Scientist: The target is a RelE/ParE family toxin from a type II toxin-antitoxin system of Actinomycetes: MSDSLWPVRLSPKALAVLDVLPEHAREMLRDVMDIAGRDPWSFPPFDSRDPDGEDVRAAAVGHLTAVYWINRPAGRLYVIDVIWLG

The starting binder is a nanobody: QVQLQESGGGLVQPGGSLRLSCAASGFTYSNAAISWVRQAPGEGREWVSTIIGKYDLMIYADSVKGRFTIARDNVKNTLYLLMDSLKSDDTAVYYCARAPDSYDKGTYWGQGTQVTVSS

This is the structural model for those sequences.
């Protein structure tokens, strides 16, 4: 597995959630995406029952979940959604 | 067996439009990401656009955003790339590609279709 850091891009939906997150949840998001950037497949698939879902992952910590797509052709991660349950 | 076949390329003047097609066969309807990737002579491959069918999500490289549109016809199992406002920098062989999944360890590529934008 490469040690390269994959750049992360947030969708407009994820950016809107980021704007209203409390500071500790923003830190959680940064932490899980730093881990994902070093090893994109380290978090489990978002839908483990989808045989074609290998590249959509769910990074969860506490009450925060980041759903991201691994854009292999571009070499970067795309955060589709951020779910914060308080 | 997954097969991908691109068509619709050609010679076009700057500012022109083209529609590329990618006919898919050999896989069941899936949630997999299907991408357009291009390669200009003497350069590496450049990601252009991806559709993720499960999420109805269409994503574009910054270089083509606002000019290109990715679309899918589920009945014909065909992917399209609608290219408007073409520039000389868009000259390339365009490929469609299916990302690997947990049951398929290889990326599937088509043979490519040439797009040439020349005055």
């Amino acid at each position: 597995m490469s040690d390269s850091l994959w750049p992360v891009r947030l969708s407009p939906k994820a950016l809107a959630v980021l704007d209203v997150l409390p500071e500790h949840a923003r830190e959680m998001l940064r932490d899980v995406m730093d881990i994902a950037g070093r090893d994109p497949w380290s978090f489990p698939p978002f839908d483990s029952r989808d045989p074609d879902g290998e590249d959509v992952r769910a990074a969860a910590v506490g009450h925060l979940t980041a759903v991201y797509w691994i854009n292999r052709p571009a070499g970067r991660l795309y955060v589709i959604d951020v779910i914060w349950l308080g | 067996q997954v097969q991908l076949q691109e068509s619709g390329g050609g010679l076009v003047q700057p500012g022109g439009s083209l529609r590329l097609s990618c006919a898919a066969s050999g896989f069941t309807y899936s949630n997999a990401a299907i991408s357009w990737v291009r390669q200009a002579p003497g350069e590496g491959r450049e990601w252009v656009s991806t559709i993720i069918g499960k999420y109805d999500l269409m994503i574009y490289a910054d270089s083509v955003k606002g000019r290109f549109t990715i679309a899918r016809d589920n009945v014909k199992n065909t992917l399209y790339l609608l290219m408007d406002s073409l520039k000389s920098d868009d000259t390339a062989v365009y490929y469609c590609a299916r990302a690997p999944d947990s049951y398929d360890k290889g990326t599937y590529w088509g043979q490519g279709t040439q797009v040439t934008v020349s005055s």

Where do they meet?

Colleague: The target offers a hydrophobic surface around V56, W69, Y78 and I80, an acidic loop carrying D47, D50, D52 and E54, and a helical stretch at R72 and P73. Numbering is sequential along each chain, not by an antibody scheme. The structures are models, so every effect on binding is a prediction rather than a measurement.

Scientist: What does I52F do in the binder's CDR2?

Colleague: It ranks about level with the start, which remains the running best. Isoleucine rests against target W69, and phenylalanine reaches V56 too. Binder Y55 gains target I80 while binder W47 loses target N71, so the changes may cancel.

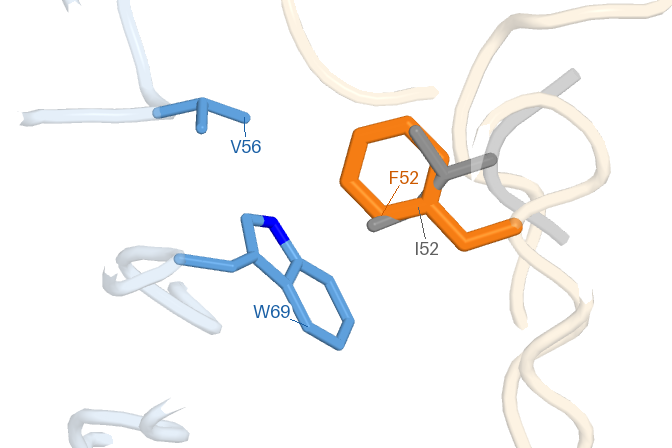
I52F beside target V56 and W69, with the old side chain gray, the new one orange and target residues blue. Dashes in these pictures mark polar contacts in a single prediction; the text goes by what most predictions agree on, which may be fewer bonds.

Scientist: And D101F, in CDR3?

Colleague: The ranking hardly moves, so aspartate stays. The swap removes a negative charge near target D52 and puts a ring against target P73, but neither brings a clear benefit.

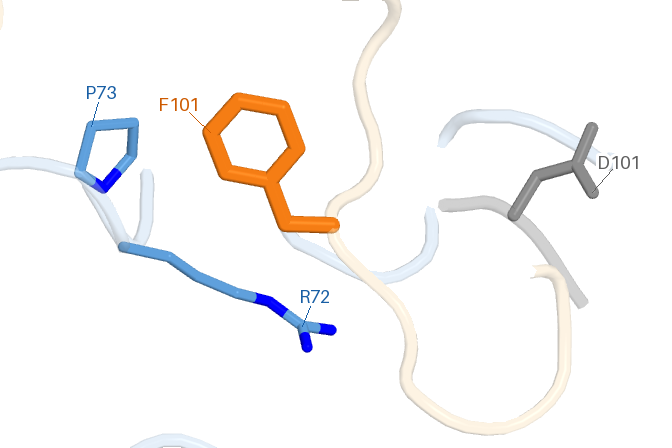
D101F with target R72 and P73, the old binder overlaid on the new pose.

Scientist: What about D101K?

Colleague: That mutant ranks higher and becomes the running best. Instead of aspartate facing target D52, a lysine grazes target E54. Since phenylalanine also removes the repulsion without helping, the gain probably comes from bringing positive charge to the acidic loop.

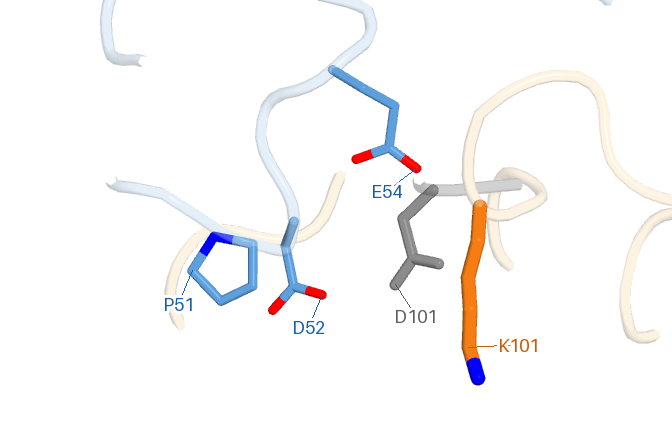
D101K with target P51, D52 and E54.

Scientist: How does K54R fare in CDR2?

Colleague: It is computed to be roughly neutral, and lysine stays. Lysine forms salt bridges with target D47 and D50, whereas arginine pairs with D50 alone and lies against it. Either positive side chain seems acceptable.

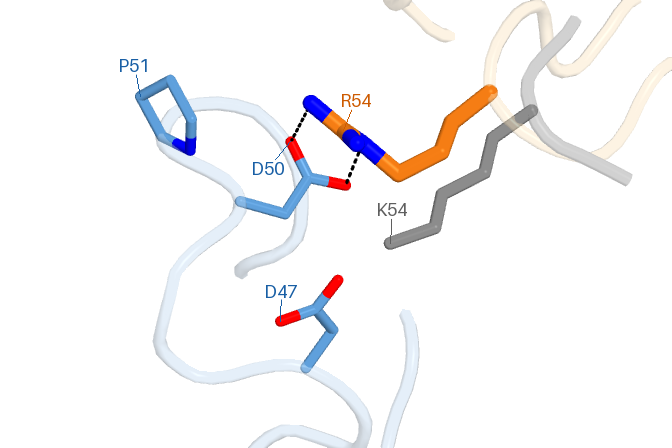
K54R with target D47, D50 and P51.

Scientist: What happens with L57N, in the same loop?

Colleague: It ranks lower and is dropped. Leucine packs against target I80, which asparagine only brushes. Binder I52 picks up I80, but that apparently cannot compensate for putting a polar amide at a hydrophobic contact.

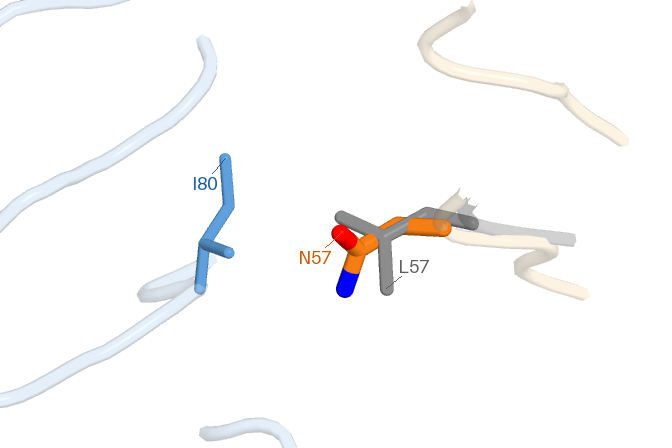
L57N beside target I80.

Scientist: And the framework swap T50V?

Colleague: This is computed to be unfavorable, so threonine stays. Both side chains sit against target W69, and the mutant even adds contacts from binder V37 to target P73 and binder W47 to target W69. The contacts don't explain the loss, though threonine's hydroxyl may matter, since valine is similarly shaped but lacks it.

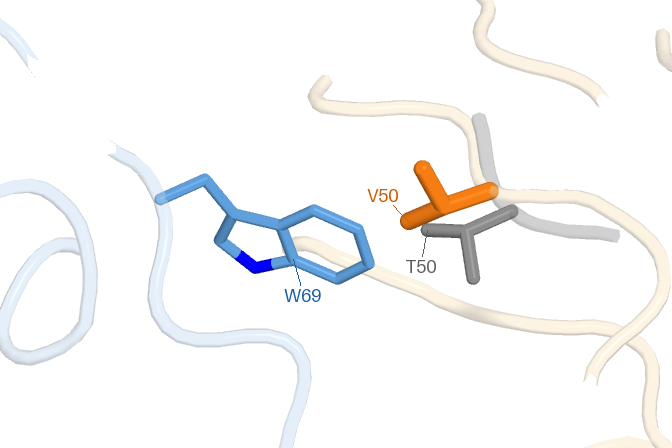
T50V beside target W69.

Scientist: What does L57Y do?

Colleague: It ranks far lower and is rejected. Where leucine has a defined contact with target I80, this mutant cannot be placed reliably on the target at all. The larger ring may not fit, but that is an inference.

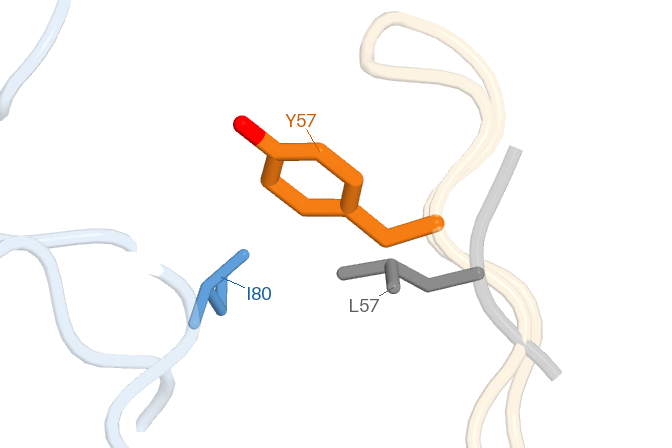
L57Y beside target I80.

Scientist: Suppose L57Y comes with S35T in CDR1?

Colleague: The pair is computed to be strongly unfavorable, and neither is kept. Binder S35 lightly touches target P73 beforehand, but the mutant's binding geometry is again uncertain. L57Y does similar damage alone, so this says little about S35T.

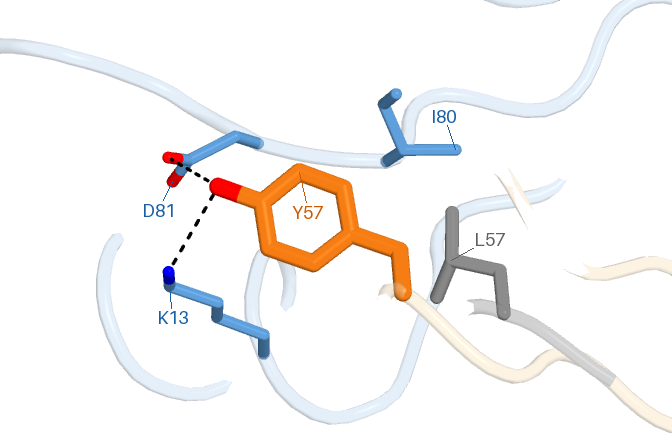
L57Y in the double mutant, with target K13, I80 and D81.

Scientist: How about T50V together with S102I in CDR3?

Colleague: That mutant ranks lower, leaving the running best unchanged. Isoleucine keeps serine's backbone hydrogen bond to target E54 and adds packing there. Valine still meets target W69, and binder V37 gains target P73. T50V could account for the drop, given its effect alone.

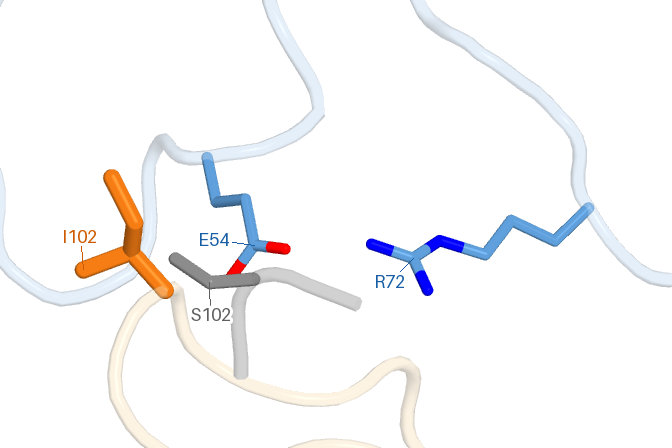
S102I with target E54 and R72.

Scientist: And S102V by itself?

Colleague: It ranks about the same, so serine remains. The backbone hydrogen bond to target E54 gives way to glancing contacts with E54 and R72, suggesting that this bond is dispensable.

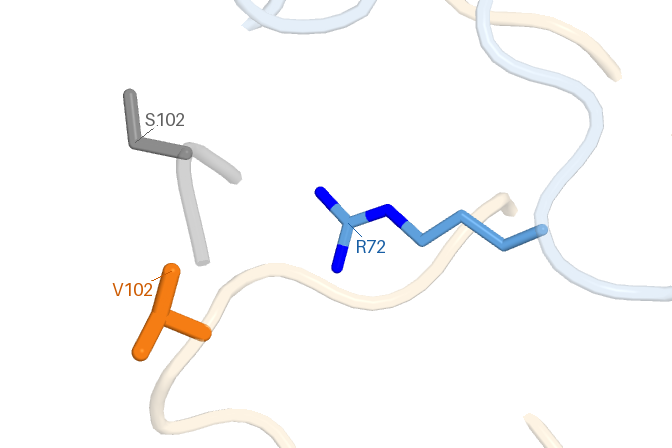
S102V near target R72, the old binder overlaid on the new pose.

Scientist: What comes of A33Y in CDR1?

Colleague: The computed effect is neutral, and it isn't carried forward. Alanine scarcely reaches target W69. Tyrosine hydrogen-bonds to target D50, makes a backbone hydrogen bond with D52, and packs against D52 and V56. Binder K54 also settles against target D50, while binder A32 loses target D52. Burying polar groups costs them their water, which may offset the new bonds.

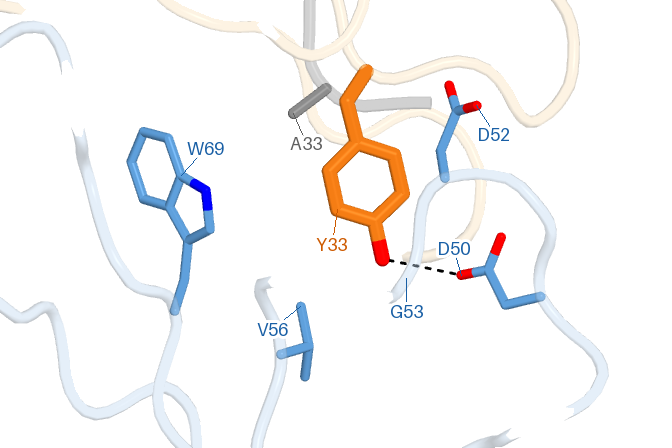
A33Y with target D50, D52, G53, V56 and W69.

Scientist: What about Y103R in CDR3?

Colleague: It ranks far higher and joins D101K in the running best. Tyrosine has no lasting contact with the target. Arginine forms a salt bridge with target D39, lies against W41 and makes a backbone hydrogen bond with R72. Its flat, positive tip plausibly suits an acid beside an aromatic ring. Elsewhere, binder V37 and W47 gain target P73 and W69 respectively, and binder K54 trades its salt bridge to target D50 for packing.

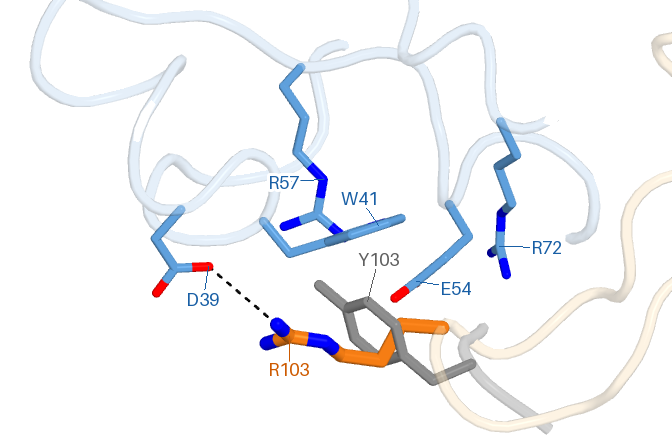
Y103R with target D39, W41, E54, R57 and R72.

Scientist: On that background, what does I52W do?

Colleague: It is computed to be unfavorable, so isoleucine stays. Tryptophan keeps target W69 and adds V56. Binder K54 regains its bridge to target D50, binder Y55 reaches target I80, and binder K105 makes a backbone hydrogen bond with target R72. However, binder W47 and K54 lose their packing against target W69 and D47 respectively. The bulky ring may unsettle its neighbors.

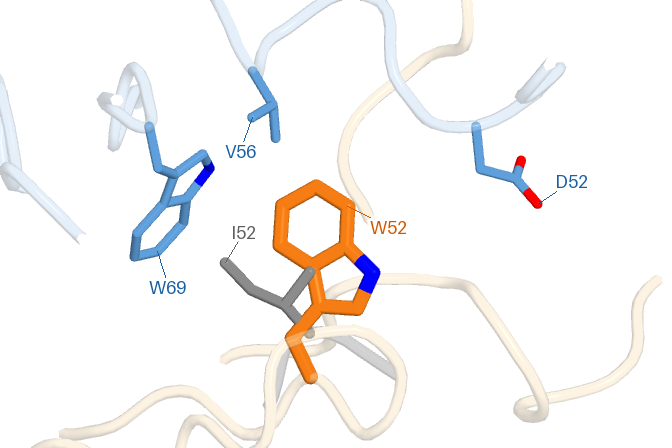
I52W with target D52, V56 and W69.

Scientist: And R103F?

Colleague: That ranks far lower, and arginine is retained. Phenylalanine still meets target W41 but loses the D39 salt bridge and the R72 backbone bond. Binder S102 loses its backbone bond to target R72 too. Packing of binder V37 on target P73 and binder K54 on target D47 disappears, although K54 regains its bridge to target D50. Touching W41 seems insufficient without arginine's polar interactions.

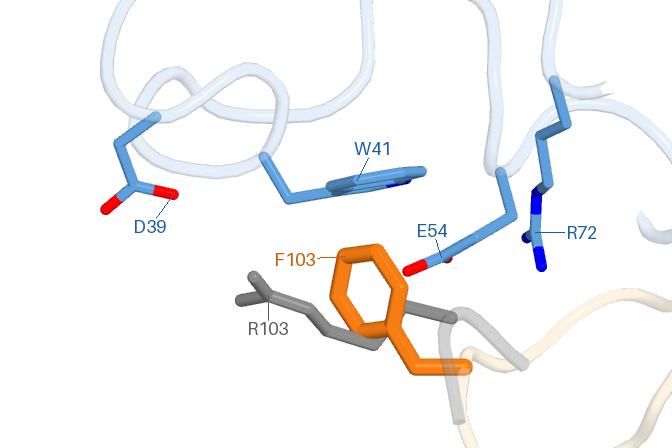
R103F with target D39, W41, E54 and R72.

Scientist: What about I52L in CDR2 with K105G in CDR3?

Colleague: Together they are computed to be favorable, and both enter the running best. Leucine rests on target W69 as isoleucine does, and glycine, like lysine, only skims target R72. These contacts don't explain the gain, and neither swap can be credited separately.

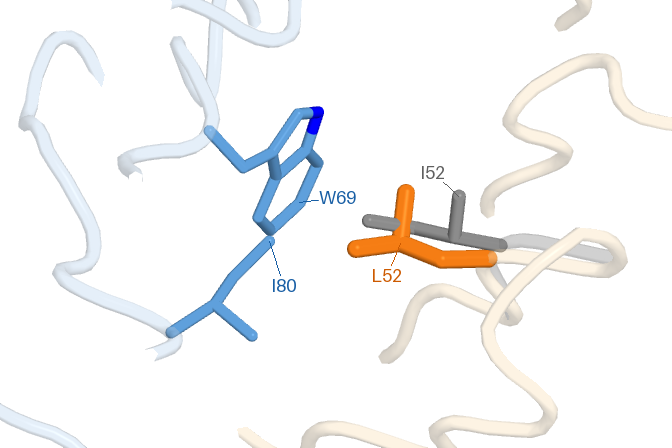
I52L with target W69 and I80.

Scientist: How does the binder swap K54E fare?

Colleague: It ranks lower, so lysine stays. Lysine packs against target D47 and D50 and forms salt bridges with both. Glutamate puts a negative charge beside those acids, probably turning attraction into repulsion.

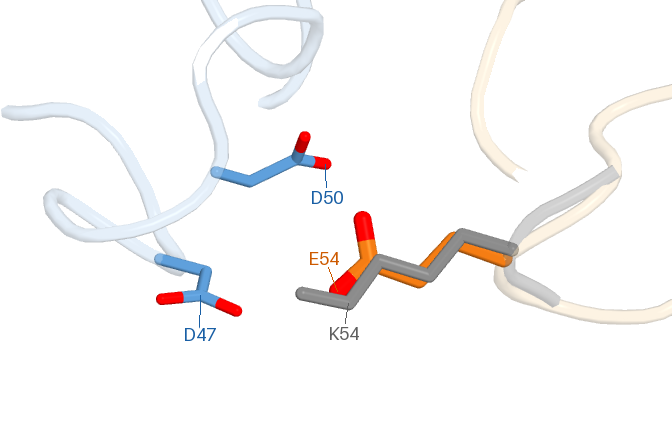
Binder K54E with target D47 and D50.

Scientist: Which design comes out best overall?

Colleague: The one carrying I52L, D101K, Y103R and K105G, which ranks far higher than the start and has a confidently predicted interface: QVQLQESGGGLVQPGGSLRLSCAASGFTYSNAAISWVRQAPGEGREWVSTILGKYDLMIYADSVKGRFTIARDNVKNTLYLLMDSLKSDDTAVYYCARAPKSRDGGTYWGQGTQVTVSS

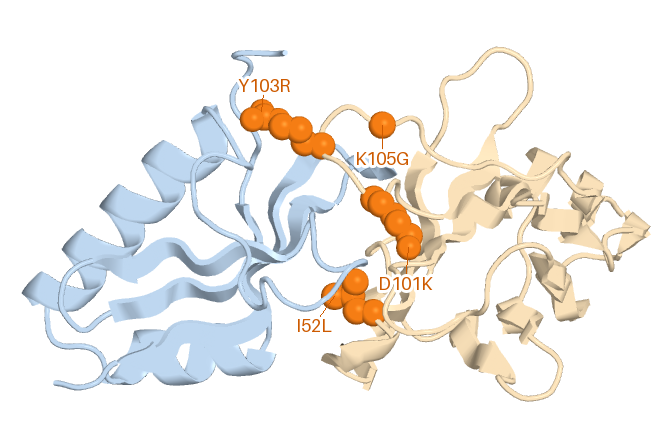
The final complex, with the target pale blue, the binder pale orange and side chains that differ from the start as orange spheres.

Scientist: So what does this target want from a binder?

Colleague: The predictions favor positive side chains facing its acids. Above all, that means arginine at binder 103, meeting target D39 and W41. Binder 54 suits lysine or arginine near target D50. In the final model, binder R98 and K101 both pair with target D52, while binder D62 supplies the opposite charge for target R9.

On the hydrophobic surface, binder W47, T50, L52 and I59 gather around target W69, binder Y55 covers target F46 and V56, and binder L57 meets target I80. Among the variants compared, the predictions favor threonine at binder 50, a medium-sized hydrophobic residue at 52 and leucine at 57.

They disfavor valine at 50, tryptophan at 52, glutamate at 54, asparagine or tyrosine at 57, and phenylalanine or tyrosine at 103. Overall, they reward matched charge and well-fitted size more consistently than extra contact.